Target, the probable cyclase otaY from Aspergillus carbonarius: MTTPTPTTLKHHATTILTTLVNDRQTAAIEHLLHPTITLKHNDLPAMSKSELIAFWPEVLAQSPHFRVQIRDVIAEGNKVWVYSRVEGRLGEGVMDDFHMMVFDEEGLVVRSTGVQRVVEGEM

Starting nanobody, numbered sequentially along the chain: EVQLVESGGGLVQPGRSLTLSCAASGFTISTFYLGWYRQAPGKQRELVAAIRSGGTTYADSVKGRFTISRDNAKNSIYLQMNSLRPEDTALYYCAARDMVSAFDIYWGQGTQVTVSS

All structures and binding effects described here were computed rather than measured.

## Mutant 1: R52Y

R52Y replaced a CDR2 arginine that lay against target Pro45, hydrogen-bonded to the backbone of Pro45 and Ala46, and formed a salt bridge with Glu51. The mutant came out behind the starting design in the prediction. Tyr52 kept only the Pro45 contact. Elsewhere, binder Ser30 lost its hydrogen bond to target Glu58, and binder Asp98 approached the like-charged target Glu92, so the cost may have been spread across several sites.

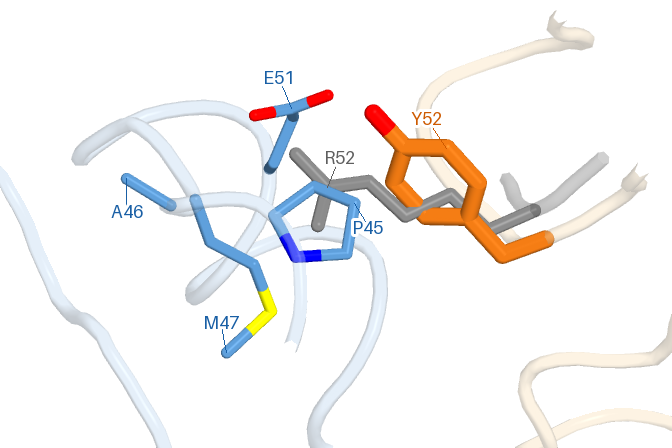
R52Y beside target Pro45, Ala46 and Glu51, with the old side chain in gray, the new one in orange and target residues in blue. Only one of the repeated predictions is pictured each time, with dashes for its possible hydrogen bonds; some don't hold up in repeat predictions, and the text doesn't count them.

## Mutant 2: R52H

R52H put histidine in place of the same arginine, the partner of target Pro45, Ala46 and Glu51. Predicted affinity was about the same, and the starting design remained the incumbent. Like tyrosine, His52 touched only Pro45, which suggested that the arginine's polar bonds were dispensable and that their loss alone did not explain mutant 1.

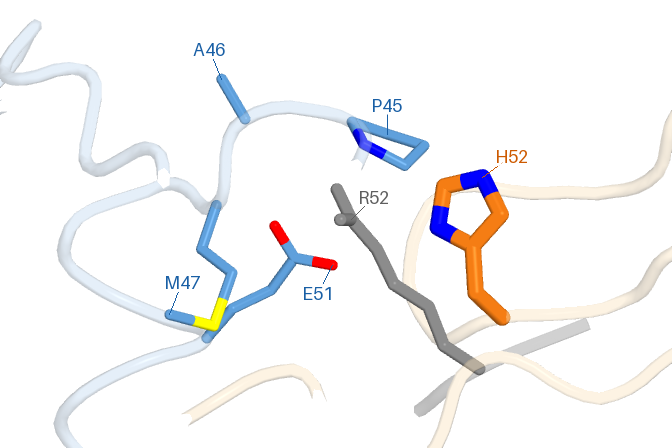
R52H beside target Pro45, Ala46, Met47 and Glu51.

## Mutant 3: F32Y/G54K/D98Q

F32Y/G54K/D98Q altered all three CDRs. Binder Phe32 had rested on target Leu90, the Gly54 backbone had hydrogen-bonded to target Glu51, and Asp98 had formed a salt bridge with target Arg89. The predicted loss was large. The binder could not be placed reliably, and although removal of the salt bridge was a plausible cause, no replacement was tested separately.

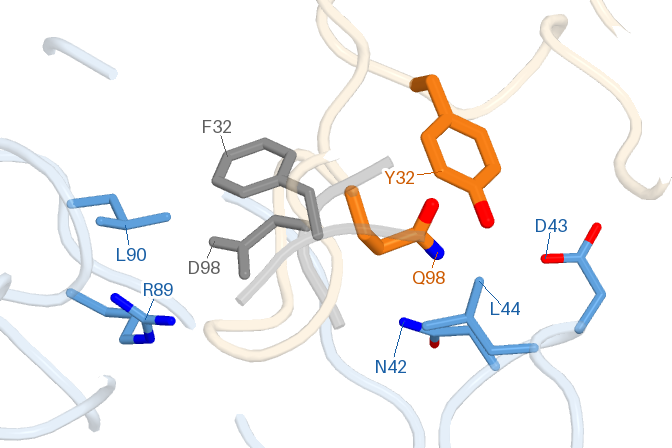
D98Q and F32Y with target Asn42, Asp43, Leu44, Arg89 and Leu90.

## Mutant 4: T31M

T31M lengthened a CDR1 residue that sat among target Phe55, Glu58, Val59 and Gln62 and hydrogen-bonded to Gln62 and Arg89. By the model, this mutant was far less likely to bind. No dependable complex emerged. Methionine lacks the hydroxyl of threonine and may also have been too long for this niche against the target helix.

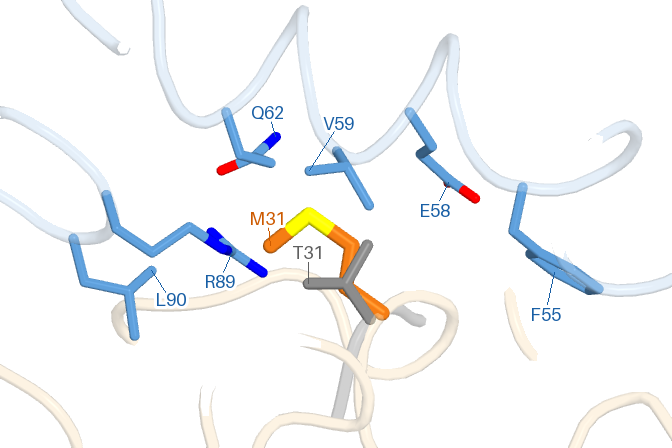
T31M with target Phe55, Glu58, Val59, Gln62 and Arg89.

## Mutant 5: R97E

R97E reversed the charge of a CDR3 residue that formed a salt bridge with target Asp43 and leaned on Leu44. Predicted affinity was much lower. The binding geometry became uncertain, probably because a carboxylate facing Asp43 turned attraction into repulsion.

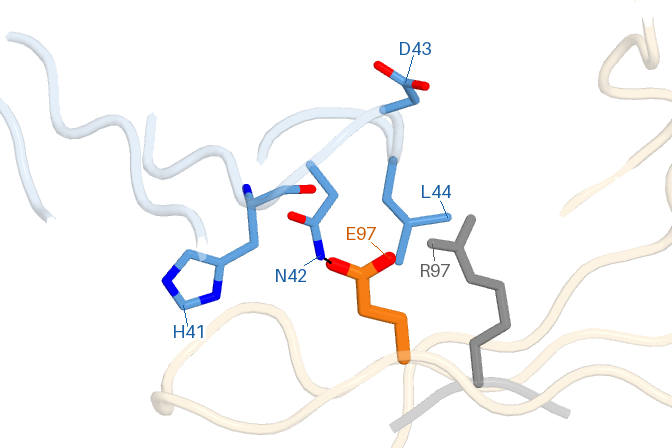
R97E with target His41, Asn42, Asp43 and Leu44.

## Mutant 6: V100S

V100S replaced the CDR3 valine nestled among target Phe55, Val59, Phe66 and Arg89. The mutant was predicted to bind far more weakly. Its position on the target was unresolved, but a small, polar serine would presumably fill this largely hydrophobic pocket poorly.

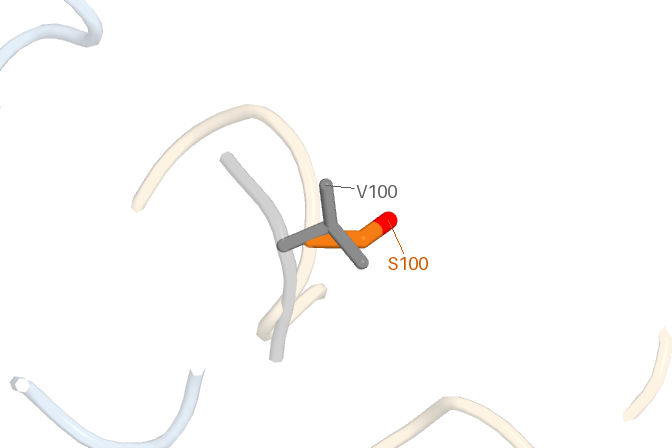
V100S, with the previous binder superimposed on the new pose.

## Mutant 7: F103A

F103A removed a CDR3 aromatic ring that lay on target Val118. The mutant came out ahead in the prediction and became the incumbent. Ala103 only grazed target Asn42, Gln116 and Val118, so its contacts did not explain the gain. The rigid ring may have hindered the seating of the loop.

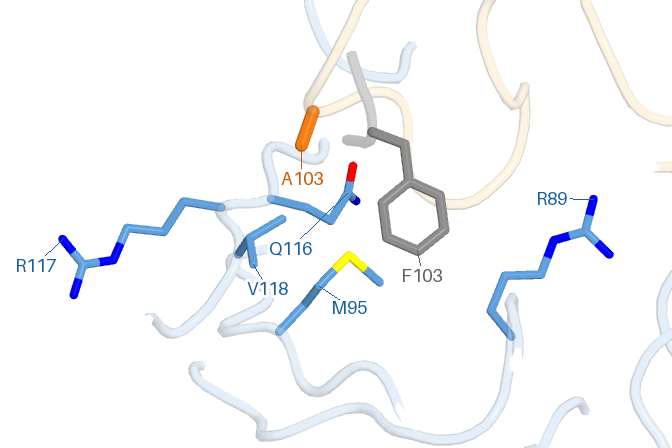
F103A with target Met95, Gln116, Arg117 and Val118.

## Mutant 8: T57E

T57E added a negative charge at a CDR2 position that had no stable contact with the target. The prediction was essentially unchanged, and the replacement was not kept. Glu57 merely brushed target Pro45, apparently too peripheral a contact to matter.

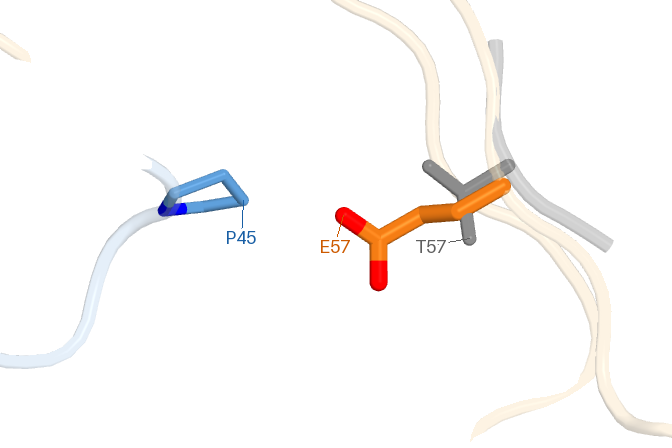
T57E near target Pro45.

## Mutant 9: A102L

A102L enlarged a CDR3 alanine that, in the incumbent, touched target Leu44 and made a backbone hydrogen bond to Asn42. The mutant drew level in the prediction and was set aside. Leu102 reached target Asn42, Met95 and Gln116, with a backbone bond to the last. However, binder Ser30, Gly54 and Met99 lost hydrogen bonds, which may have offset the added packing.

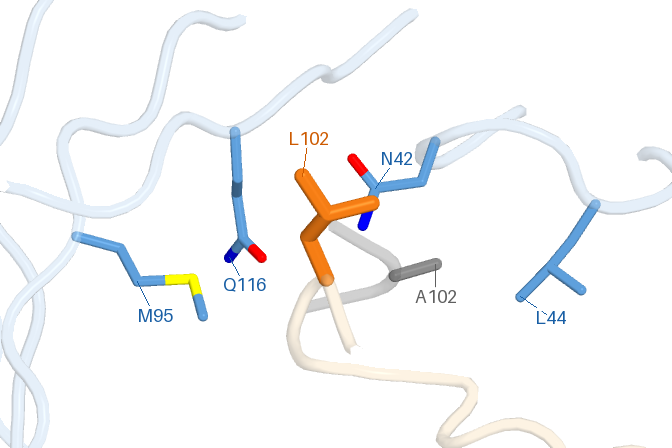
A102L with target Asn42, Leu44, Met95 and Gln116.

## Mutant 10: A103R

A103R placed a long, charged side chain where alanine had skimmed target Asn42, Gln116 and Val118. Predicted affinity hardly moved, so alanine stayed. Arg103 lay against target Glu92, Met95 and Val118, while binder Arg97 lost its salt bridge to target Asp43, possibly an even trade. Tolerance of arginine suggested that size alone had not been the drawback of phenylalanine.

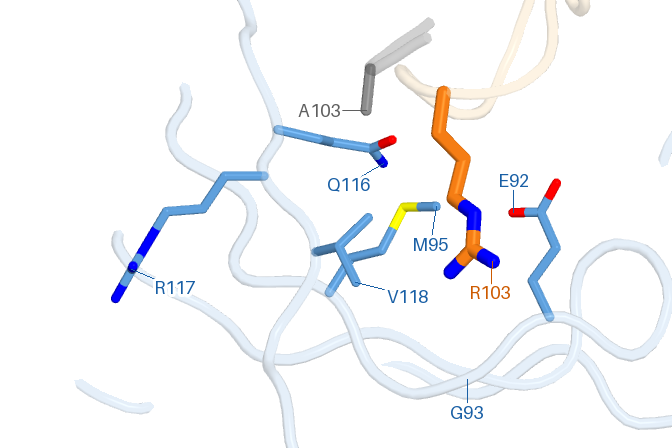
A103R with target Glu92, Met95, Gln116 and Val118.

## Mutant 11: G54F/T57E/I105T

G54F/T57E/I105T combined two CDR2 replacements with one in CDR3. Of the old residues, only Gly54 had engaged the target steadily, through its backbone bond to Glu51. The result was a predicted gain, and all three replacements were carried forward. Phe54 spread over target Met47, Glu51 and Phe55, whereas Glu57 was marginal and Thr105 made no lasting contact. Binder Arg52 lost its salt bridge to target Glu51. The new aromatic packing was the likeliest benefit, although this mutant alone could not establish that.

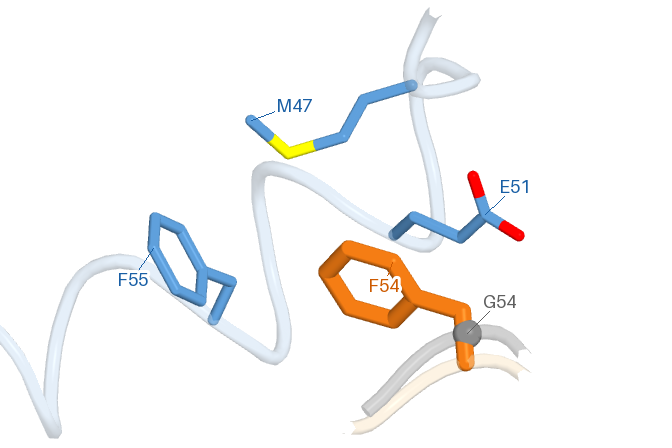
G54F with target Met47, Glu51 and Phe55.

## Mutant 12: A102S

A102S added a hydroxyl to the alanine that contacted target Asn42 and Leu44. By the model, binding was about as likely as before, and the incumbent stood. Ser102 hydrogen-bonded to target Asn42 and Gln116, but binder Phe54 lost contact with target Met47 and Phe55. The new bonds may have only repaid that loss and the cost of desolvating the hydroxyl.

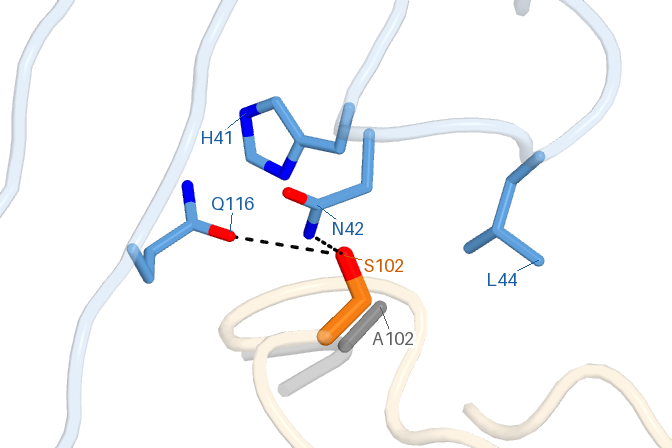
A102S with target His41, Asn42, Leu44 and Gln116.

## Mutant 13: R52Y

R52Y recurred in a background where the arginine still engaged target Pro45 and Ala46 but no longer paired with Glu51. This mutant was predicted to bind more tightly and became the incumbent. Tyr52 rested on target Pro45, and binder Ala103 gained contact with target Arg117. Aromatic rings stack well on proline, and the polar disturbances elsewhere in mutant 1 did not reappear. The changed surroundings, perhaps including nearby binder Phe54, apparently reversed the effect of the replacement.

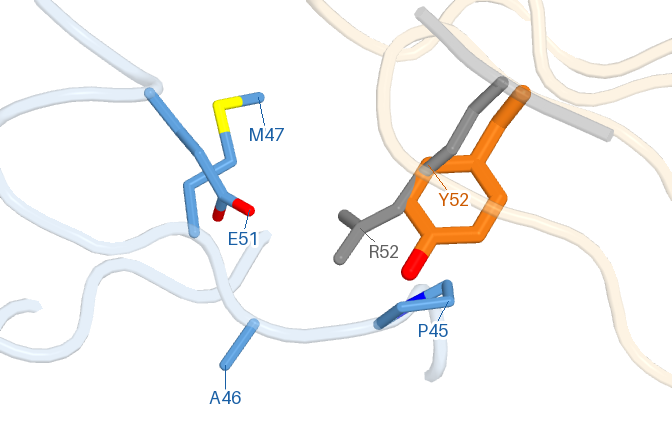
R52Y with target Pro45, Ala46, Met47 and Glu51.

## Mutant 14: M99Y

M99Y exchanged a CDR3 methionine that touched target Leu44 and Phe55 and bonded through its backbone to His41. There was no clear predicted gain or loss, and methionine was retained. Tyr99 preserved those contacts and added target Pro45 and Met47, including a hydrogen bond to the Pro45 backbone. Binder Ala102, however, lost interactions with target Asn42 and Leu44, which perhaps cancelled the benefit.

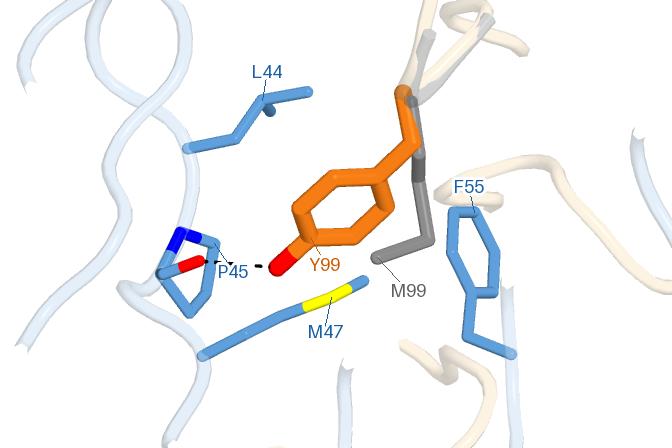
M99Y with target Leu44, Pro45, Met47 and Phe55.

## Mutant 15: T31I/F54L/E57D

T31I/F54L/E57D replaced the threonine bonded to target Gln62 and Arg89, the phenylalanine covering target Met47, Glu51 and Phe55, and the glutamate near target Pro45. The mutant fell far behind in the prediction. Ile31 kept target Phe55 and Val59 but made no hydrogen bonds, Leu54 contacted only target Glu51, and Asp57 had no steady partner. Both the missing hydroxyl and the missing ring probably contributed, though their shares could not be separated.

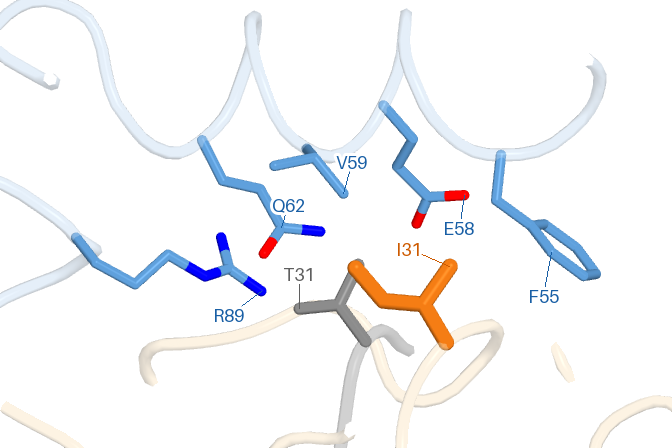
T31I with target Phe55, Glu58, Val59, Gln62 and Arg89.

## Mutant 16: F54G

F54G restored the original glycine, removing the ring that lay across target Met47, Glu51 and Phe55. Predicted affinity was lower, and phenylalanine stayed. Gly54 recovered its backbone bond to target Glu51, while binder Ser30 and Thr31 lost their bonds to target Gln62. This single reversion supported a contribution from Phe54 in mutant 11, probably through packing that also steadied CDR1.

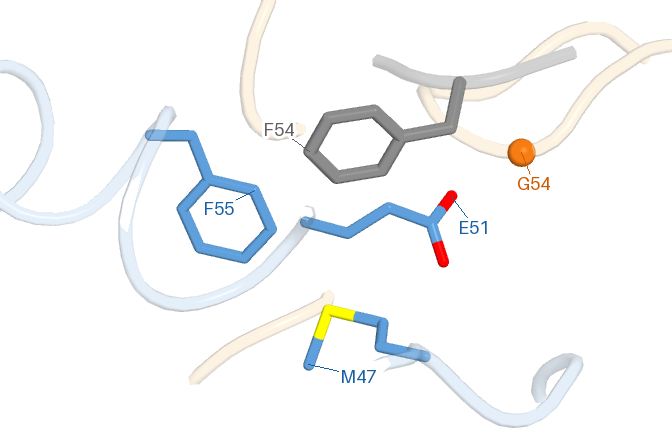
F54G with target Met47, Glu51 and Phe55.

## Mutant 17: A102P

A102P introduced proline where alanine touched target Asn42 and Leu44 and made backbone bonds to Asn42 and Gln116. A slight predicted gain made this mutant the incumbent. Pro102 gave up those bonds and fitted against target His41, Asn42 and Leu44. Its ring may have stiffened CDR3 in a suitable shape, narrowly outweighing their loss.

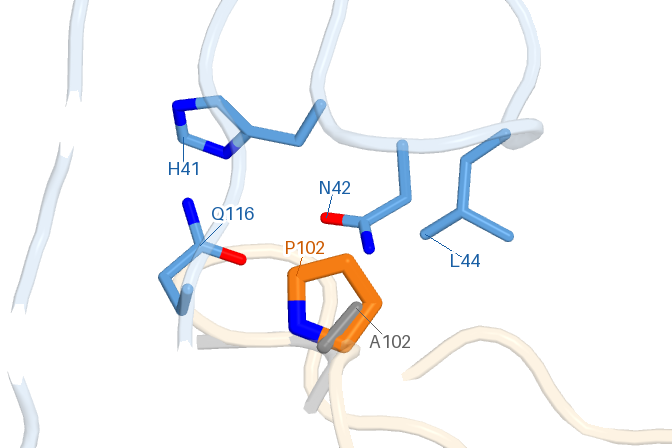
A102P with target His41, Asn42, Leu44 and Gln116.

## The resulting design and the target's preferences

The best design overall carried R52Y/G54F/T57E/A102P/F103A/I105T: EVQLVESGGGLVQPGRSLTLSCAASGFTISTFYLGWYRQAPGKQRELVAAIYSFGTEYADSVKGRFTISRDNAKNSIYLQMNSLRPEDTALYYCAARDMVSPADTYWGQGTQVTVSS

It came out far ahead of the starting nanobody in the prediction, and its interface was modelled with confidence.

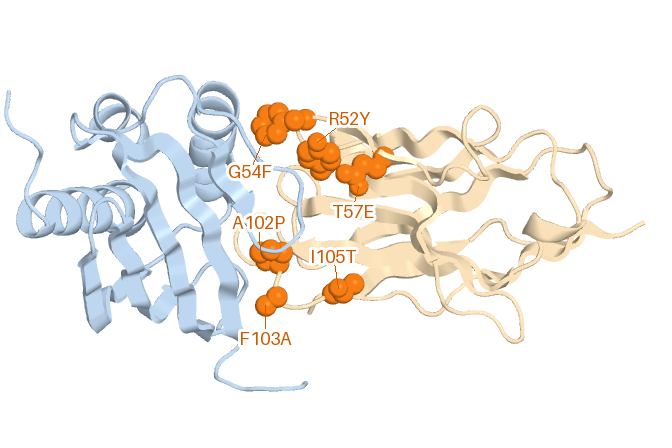
The whole final complex, with the target in pale blue, the binder in pale orange and side chains that differ from the start as orange spheres.

The predictions favored a binder anchored by a small hydroxyl-bearing residue at position 31, bonded to target Gln62 and Arg89, a positive charge at 97, facing target Asp43, and a compact hydrophobic residue at 100, among target Phe55, Trp56, Val59 and Phe66. Binder Asp98, paired with target Arg89, also appeared worth keeping, although it was never changed alone.

Around this core, the model preferred phenylalanine at binder position 54, over target Met47 and Phe55, and tyrosine at 52, on target Pro45, the latter only in the later background. Binder position 102 accepted varied side chains, with a slight preference for proline, while 103 suited alanine or arginine and 99 suited methionine or tyrosine. Neither Glu57 nor Thr105 of the binder was shown to help by itself.

The predictions argued against a long nonpolar side chain at binder position 31, an acid at 97, a small polar residue at 100, glycine at 54 and phenylalanine at 103. Extra contacts at one position often brought no predicted gain when others were lost elsewhere in the interface.